A protein surface made of charged side chains, exposed backbone and a few nonpolar groups poses a chemical problem: a binder must cover the nonpolar parts without stranding the polar ones away from water. The site considered here belongs to a GntR family regulatory protein from Streptomyces, and the binder is a nanobody. All structures and effects described are computational predictions, assessed at the interface and not measured.

Target sequence: MVWRAYLVQVIEFAPDRPRWRQVADVIRQRIADGTYQPGTRVPSVVEMLEEFGIATTTGQKVHRGLRSEGLIYTESGMGSFVSRNAAEILKAAARSSDGS

Starting nanobody: QVQLVESGGGLVQPGGSLRLSCAASGFTISEHFMSWVRQAPGEGFEWVSSINALGVILDGDSAKGRFTTSRDDAKNTLYLQMSNLQPEDTGVYYCATDGGPEGPGGFDSWGQGTQVTVSS

In silico complex, binder last:
Amino acid sequence: MVWRAYLVQVIEFAPDRPRWRQVADVIRQRIADGTYQPGTRVPSVVEMLEEFGIATTTGQKVHRGLRSEGLIYTESGMGSFVSRNAAEILKAAARSSDGS
Amino acid sequence: QVQLVESGGGLVQPGGSLRLSCAASGFTISEHFMSWVRQAPGEGFEWVSSINALGVILDGDSAKGRFTTSRDDAKNTLYLQMSNLQPEDTGVYYCATDGGPEGPGGFDSWGQGTQVTVSS
Repeated sequence: MVWRAYLVQVIEFAPDRPRWRQVADVIRQRIADGTYQPGTRVPSVVEMLEEFGIATTTGQKVHRGLRSEGLIYTESGMGSFVSRNAAEILKAAARSSDGS
Repeated sequence: QVQLVESGGGLVQPGGSLRLSCAASGFTISEHFMSWVRQAPGEGFEWVSSINALGVILDGDSAKGRFTTSRDDAKNTLYLQMSNLQPEDTGVYYCATDGGPEGPGGFDSWGQGTQVTVSS
């Protein structure tokens, strides 16, 4: 049996939250701290499988969740990219949790 | 299968109000990034406002203080309440889902638009 030369387990998953949301949290934090800058590519579904050890269907949920938040956009044939408004969205989300 | 149908546009006087609706079918709007964009004759698209799946609302400069974005999840419908309309607000208003205002492809799906005309 041959598998990849290394195991990749970047985060420990909490059992009380869906894994796709926890991976989305990591990507969101990387957007917030500038690791992924506006207009640059975010990890593909395959790259997320390799980095986080999640199934491709789970990675699709991560991308869908980030798109649904407005944090990434997709260009057909080119991949998914950080939205220019991503920092503003993240700041507004923080204010919403305070003001609720 | 995804369909977005805007309605509620029309002719109004300056200072008037309109409520635009965007009825969605083939998907659940509360699971998507939903936006209003507009296009004046001979101009590019202008982002008006958005509501994301978490309910966070973002307003563009043109919307602040005058326009309110909301959605009714039971009716699967996005709304834009516009008040104090001015001639500069004239244009075709589109609802769009997912993606964002910044790229050439912008959004994944668009409606056909509804005309708003503010005549002075």

Numbering runs sequentially along each chain, without an antibody scheme. At the outset, binder F33 in CDR1 lies against target S68, E69 and G70, where a helix ends. In CDR2, N52 hydrogen bonds to the backbone of target E69, and L54 rests against the same residue. The backbones of binder F33 and A53 bond to that of target S68. Binder V56 and L58 cover another target helix at E88, I89, A92 and A93, while E102 in CDR3 meets target Y73 and the backbone of R84. Each variant is made from the template, the best design so far.

Variant N52K has decreased predicted affinity relative to the template. The asparagine amide bonds to the backbone of target E69, whereas with lysine no reliable binding arrangement emerges. A positive charge might seem to suit a glutamate, but the long side chain probably cannot reproduce the short backbone contact.

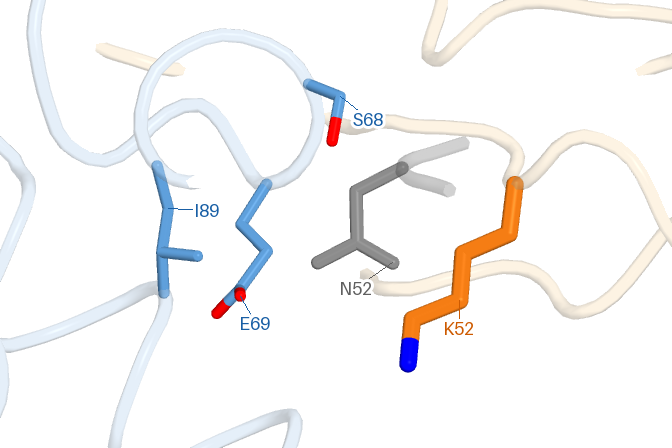
Binder replacement N52K, with the old side chain gray, the new one orange, and target S68, E69 and I89 blue. Only one of the repeated predictions is pictured each time, with dashes for its possible hydrogen bonds; the text goes by what most predictions agree on, which may be fewer bonds.

For N52D, predicted binding to the target is lower, and the nanobody's placement becomes uncertain. Aspartate keeps the shape of asparagine but cannot donate a hydrogen bond from its side chain. It also brings negative charge toward target E69, and either difference could explain the loss.

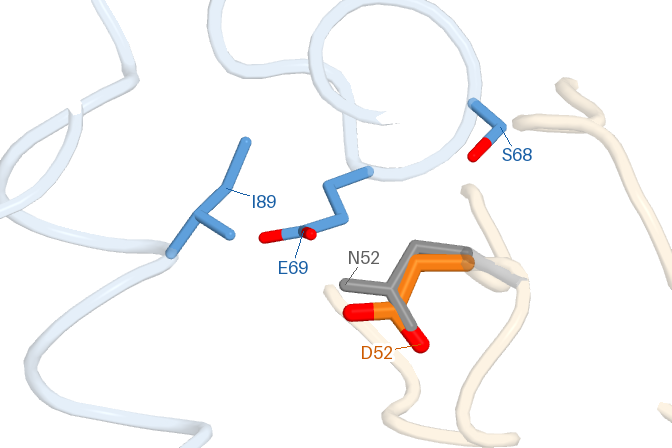
N52D laid onto the earlier design's pose, near target S68, E69 and I89.

The L58R variant is predicted to be a weaker binder than the template. Leucine lies against target E88 and I89, while arginine yields no dependable complex. Any attraction to E88 apparently fails to repay the loss of a compact nonpolar partner for I89.

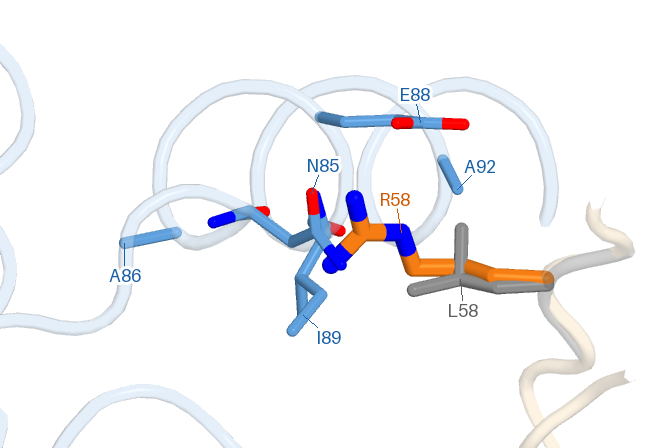
L58R laid onto the earlier design's pose, near target N85, E88, I89 and A92.

The computed effect of N52S on binding is negative, and again the complex is poorly defined. Serine can donate a hydrogen bond but may be too short to reach the backbone of target E69. Together with lysine and aspartate, it suggests that both the length and the neutral amide of asparagine matter.

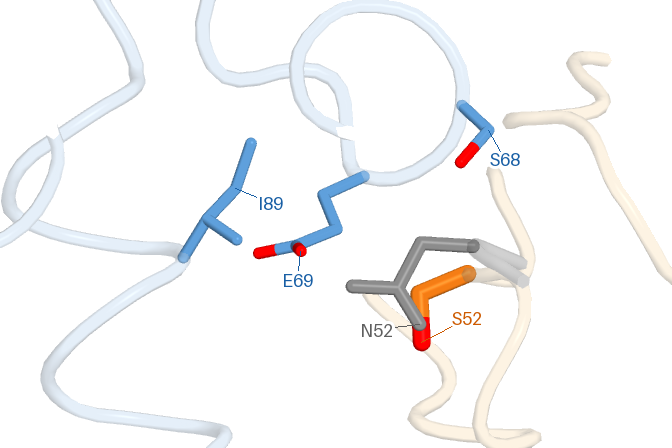
N52S laid onto the earlier design's pose, near target S68, E69 and I89.

Variant G106A has greatly increased predicted affinity and becomes the template. This CDR3 glycine has no consistent contact with the target, but alanine rests against Y73 on a target strand. Binder L58 also gains contact with target N85, and binder P101 with target R84. The methyl group plausibly supplies nonpolar surface for the ring while restraining a flexible loop.

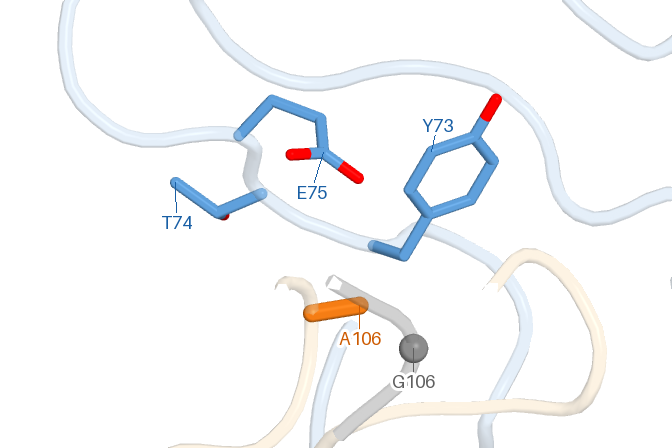
G106A beside target Y73, T74 and E75.

For H32Y, predicted binding is higher, and the replacement joins G106A in the template. Histidine in CDR1 only grazes target R64 and S68, whereas the larger tyrosine lies against R64, as aromatic rings often do with arginine. Binder D98 also gains packing and a salt bridge with target R67, so some of the benefit may be indirect.

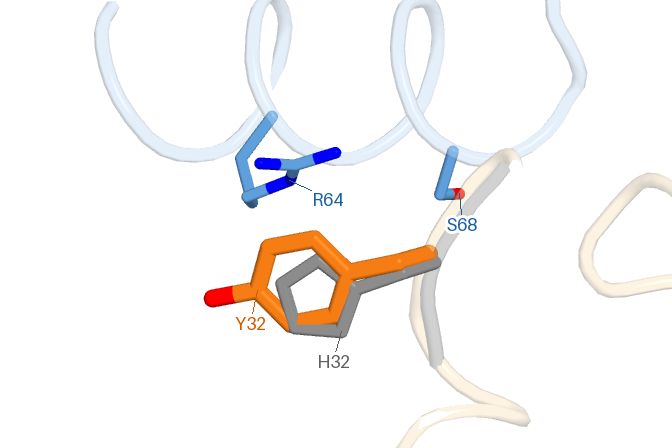
H32Y beside target R64 and S68.

The F33Y/G103P variant is a weaker binder than the template in the prediction. Tyrosine keeps contact with target S68 and G70, trades E69 for I89 and hydrogen bonds to N85. Proline in CDR3 reaches target Y73, where glycine had no regular partner. However, target R84 loses its contact with binder P101 and its backbone hydrogen bond to binder E102, which now simply rests against it. Neither replacement can be blamed separately.

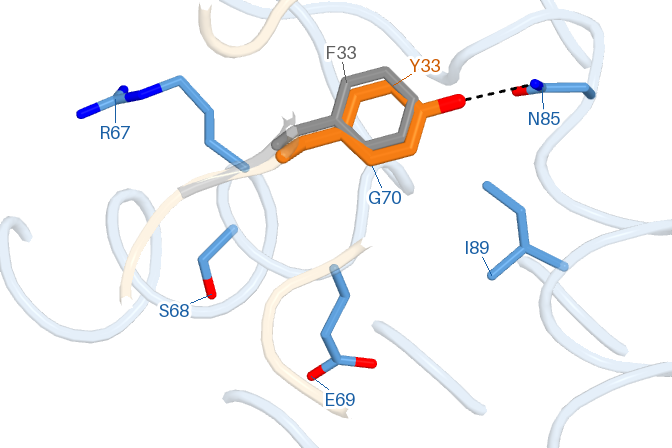
F33Y from F33Y/G103P, with target S68, E69, G70, N85 and I89.

The effect of F33R on predicted binding is strongly negative. Phenylalanine covers the target's helix end from S68 to G70, and with arginine no convincing complex forms. A charged group is probably costly to remove from water here, and nearby target R67 may repel it.

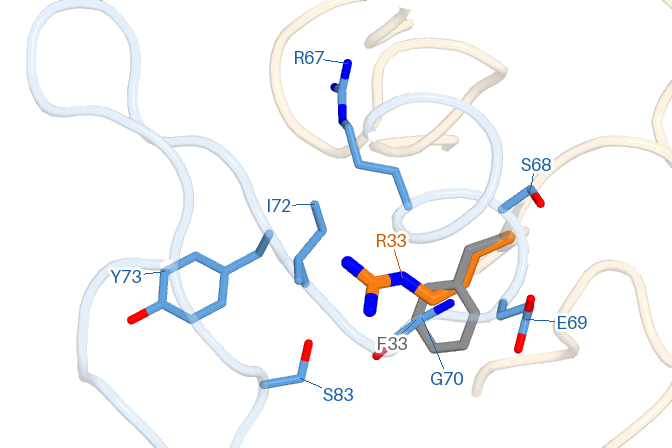
F33R laid onto the earlier design's pose, near target R67, S68, E69, G70 and Y73.

Variant G103E has decreased computed affinity relative to the template. Unlike glycine, glutamate touches target Y73 and forms a salt bridge with R84, but it also approaches the like charge of E75. Binder L58, P101 and E102 lose their packing against target N85, R84 and Y73, respectively. Repulsion and displaced neighbours appear to outweigh the new ion pair.

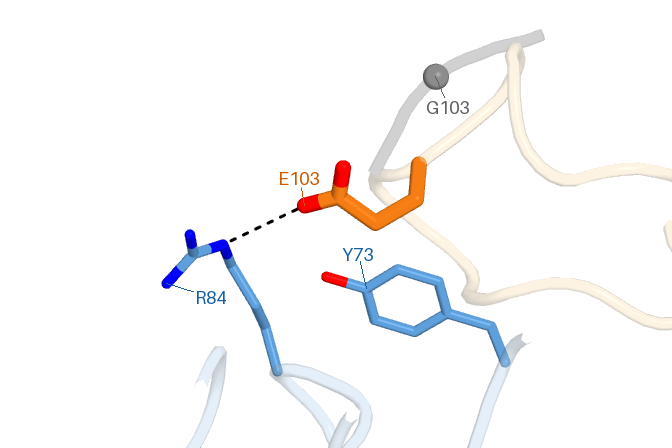
G103E beside target Y73 and R84.

For F33P, predicted binding is much lower. The contacts of phenylalanine with target S68, E69 and G70 give way to an unresolved interface. Proline has little reach, lacks a backbone NH and restricts the chain, so it may both uncover this patch and distort CDR1.

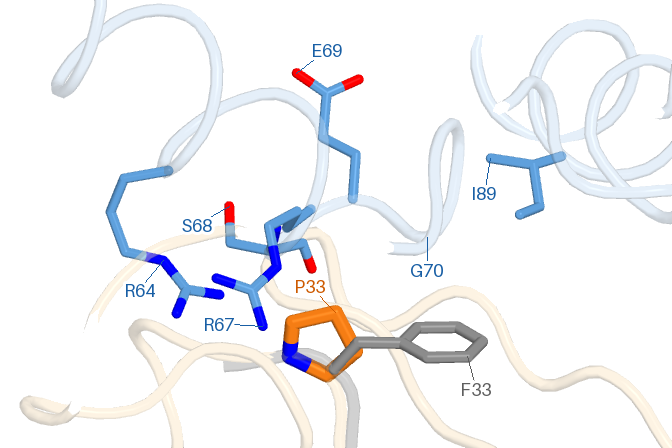
F33P laid onto the earlier design's pose, near target R64, S68, E69 and G70.

The P101E variant is expected to be a far weaker binder than the template. Proline in CDR3 leans against target R84. Although glutamate could in principle pair with that arginine, the variant cannot be placed reliably, suggesting that the loop shape set by proline matters more than complementary charge.

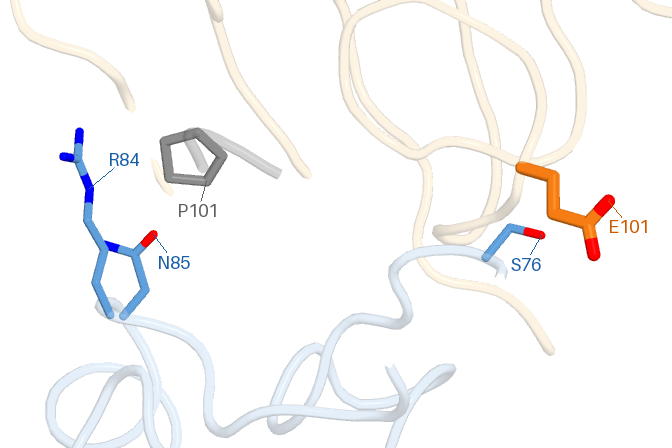
P101E laid onto the earlier design's pose, near target S76, R84 and N85.

The modelled effect of F33Y/A106G on binding is strongly negative. The pair alters the ring covering target S68 to G70 and removes the methyl group touching target Y73, leaving no trustworthy arrangement. The earlier gain from G106A makes its reversal a likely contributor, though this variant does not separate the replacements.

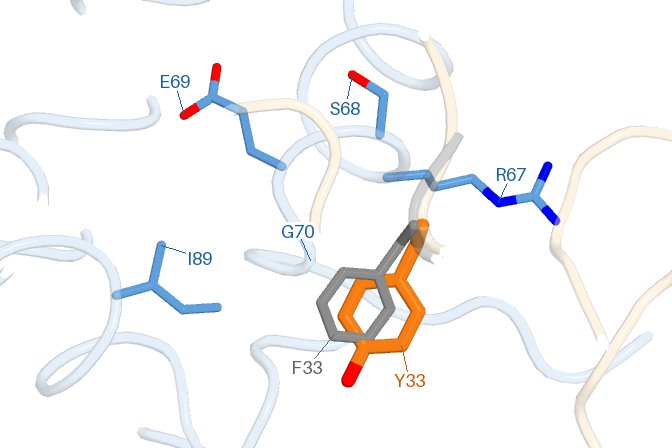
F33Y from F33Y/A106G laid onto the earlier design's pose, near target S68, E69, G70 and I89.

Variant F33Y/E102V has decreased predicted affinity. Tyrosine touches target G70 and I89 but gives up S68 and E69. Valine loses the contact with target Y73 and has no side-chain oxygen to bond to the R84 backbone. Packing of binder D98 against target R67 and of binder A106 against Y73 also disappears. Every variant containing F33Y has fallen short, but each carries another replacement that could be responsible.

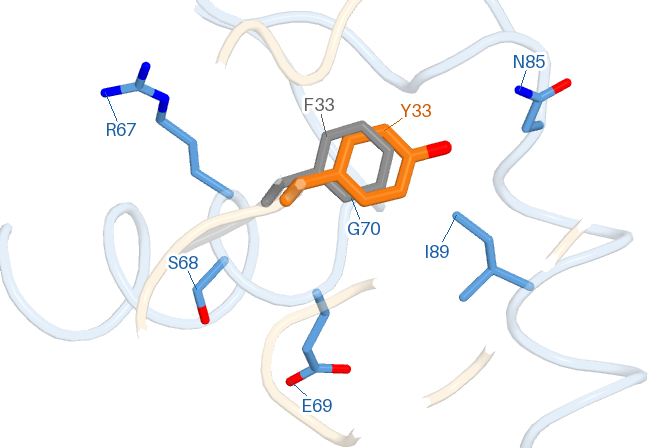
F33Y from F33Y/E102V, with target S68, E69, G70, N85 and I89.

For N52K, now on the H32Y/G106A template, predicted binding is much lower. Asparagine still bonds to the backbone of target E69, and lysine again leaves the complex ill defined. The gains in CDR1 and CDR3 do not seem to make this CDR2 contact dispensable.

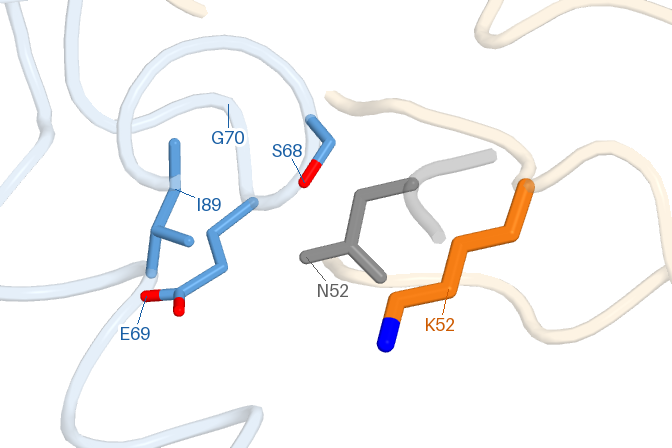
N52K beside target S68, E69, G70 and I89.

The F33L/V56I variant is predicted to be a stronger binder than the template, and both replacements are carried forward. Leucine retains target S68 and G70 while releasing E69. Isoleucine, a carbon larger than valine, extends the contact from target A92 to A93, and binder A106 gains a backbone hydrogen bond to target E75. A closer nonpolar fit is a reasonable explanation, although the credit cannot be divided.

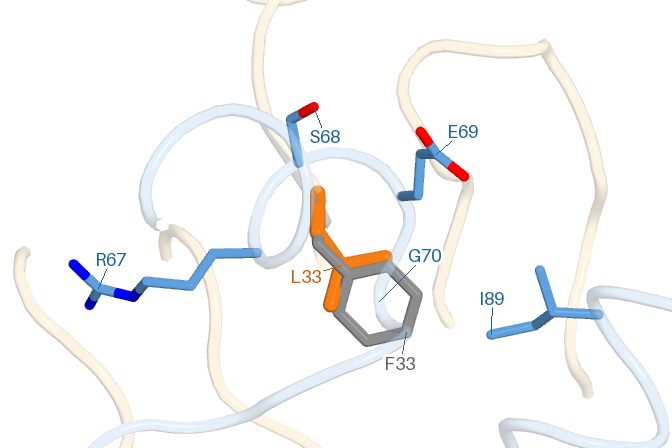
F33L from F33L/V56I, with target R67, S68, E69, G70 and I89.

The computed effect of A53S on binding is negative. Serine preserves the packing and backbone pairing of alanine with target S68 and adds hydrogen bonds to that residue. Yet binder D98 no longer packs against target R67, and binder A106 loses its bond to target E75. The hydroxyl may gain little by exchanging water for S68 while disturbing the fit of CDR3.

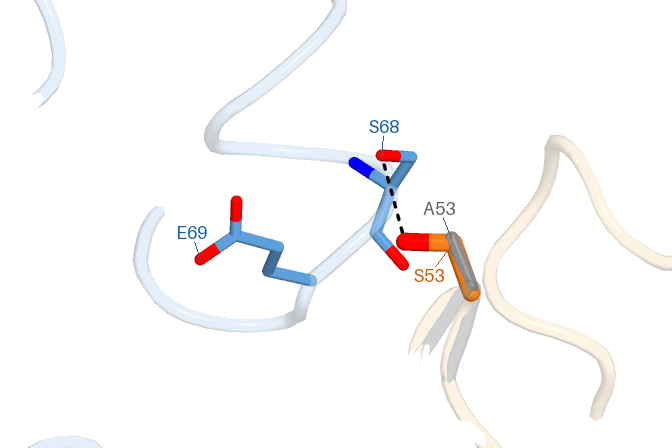
A53S beside target S68 and E69.

Variant E102Y has sharply decreased predicted affinity. In the template, glutamate lies against target Y73 and hydrogen bonds to S83 and the R84 backbone. Tyrosine finds no lasting contact, binder A106 loses its hold on target Y73 and E75, and binder D98 its packing against target R67. As the valine also disengaged, the carboxylate seems to tether CDR3.

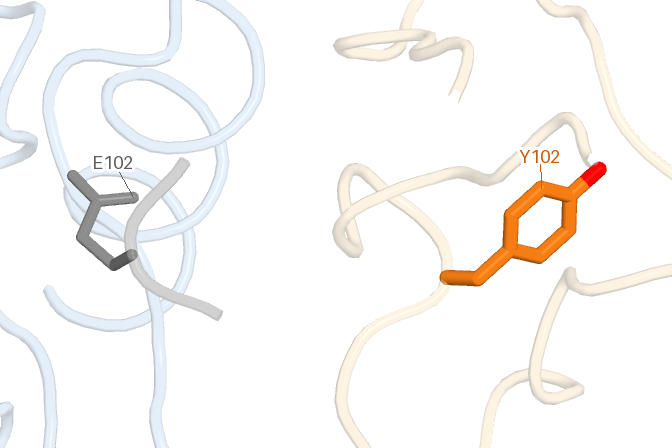
E102Y with the old binder laid onto the new pose and no target residue close enough to be drawn.

For A53G, predicted binding is much lower. Glycine keeps the backbone hydrogen bond with target S68 but loses the packing, and the nanobody shifts. Target R64 loses both its contact with binder Y32 and its salt bridge with binder D98, while binder L58 leaves target N85. With serine also unfavorable, a plain methyl group appears to seat the binder best among those tried.

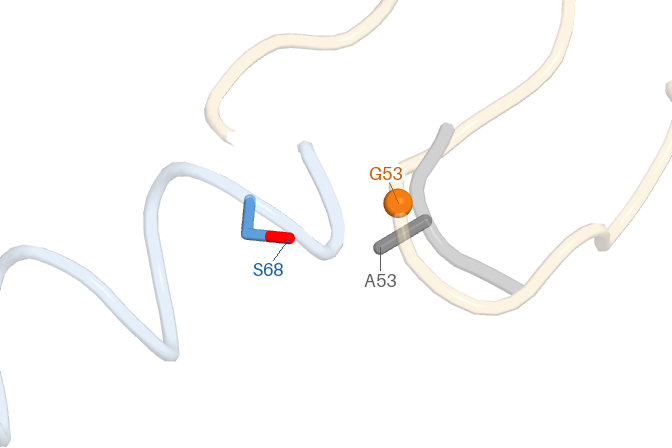
A53G beside target S68.

The L54R variant is a far weaker binder than the template in the prediction. Leucine rests against target E69, whereas arginine only brushes E69 and A93 and forms no salt bridge. The bond from binder A106 to target E75 is also lost. Glutamate has a nonpolar stem as well as a charged tip, and leucine probably takes advantage of that surface.

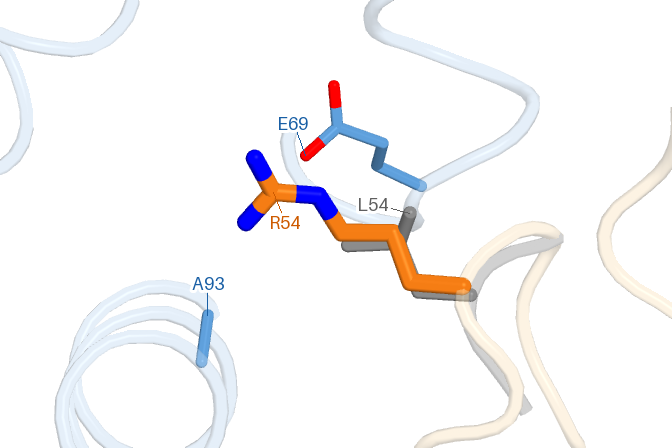
L54R beside target E69 and A93.

The best design overall is H32Y/F33L/V56I/G106A, which has a confidently modelled interface and is predicted to bind far better than the starting nanobody.

Final sequence: QVQLVESGGGLVQPGGSLRLSCAASGFTISEYLMSWVRQAPGEGFEWVSSINALGIILDGDSAKGRFTTSRDDAKNTLYLQMSNLQPEDTGVYYCATDGGPEGPGAFDSWGQGTQVTVSS

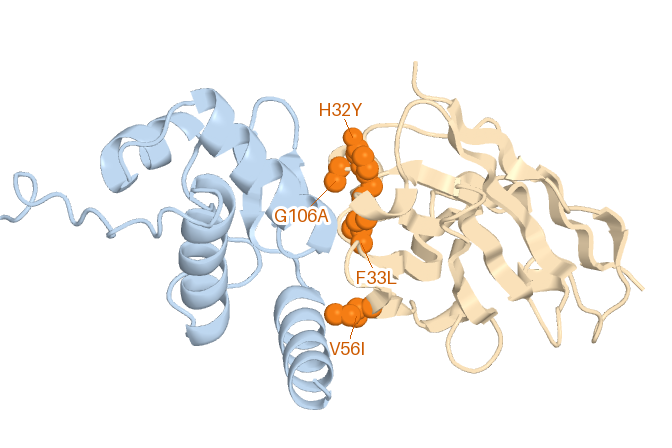
The whole final complex, with the target pale blue, the binder pale orange and the side chains that differ from the start as orange spheres.

The predictions favor a binder that fits closely around the target's helix end at S68 to G70, using a neutral amide at position 52, a methyl group at 53 and nonpolar side chains at 33 and 54. Leucine at 33 is favored in combination with isoleucine at 56, which joins binder L58 in covering the target helix from N85 to A93. Binder Y32 supplies an aromatic partner for target R64, while D98 forms salt bridges with target R64 and R67, and binder D108 with R67. Around target Y73, the preferred CDR3 has alanine at 106 and a hydrogen-bonding glutamate at 102, and it retains P101 and G103, perhaps for loop shape.

The predictions disfavor new charges at binder positions 33, 52, 54, 58, 101 and 103, even where an opposite charge lies nearby. They also disfavor proline at 33, serine at 52 or 53, glycine at 53 or 106, and tyrosine at 102. On this target, modest improvements in packing that preserve the hydrogen bonds of binder N52, A53 and E102 are expected to serve better than added charges.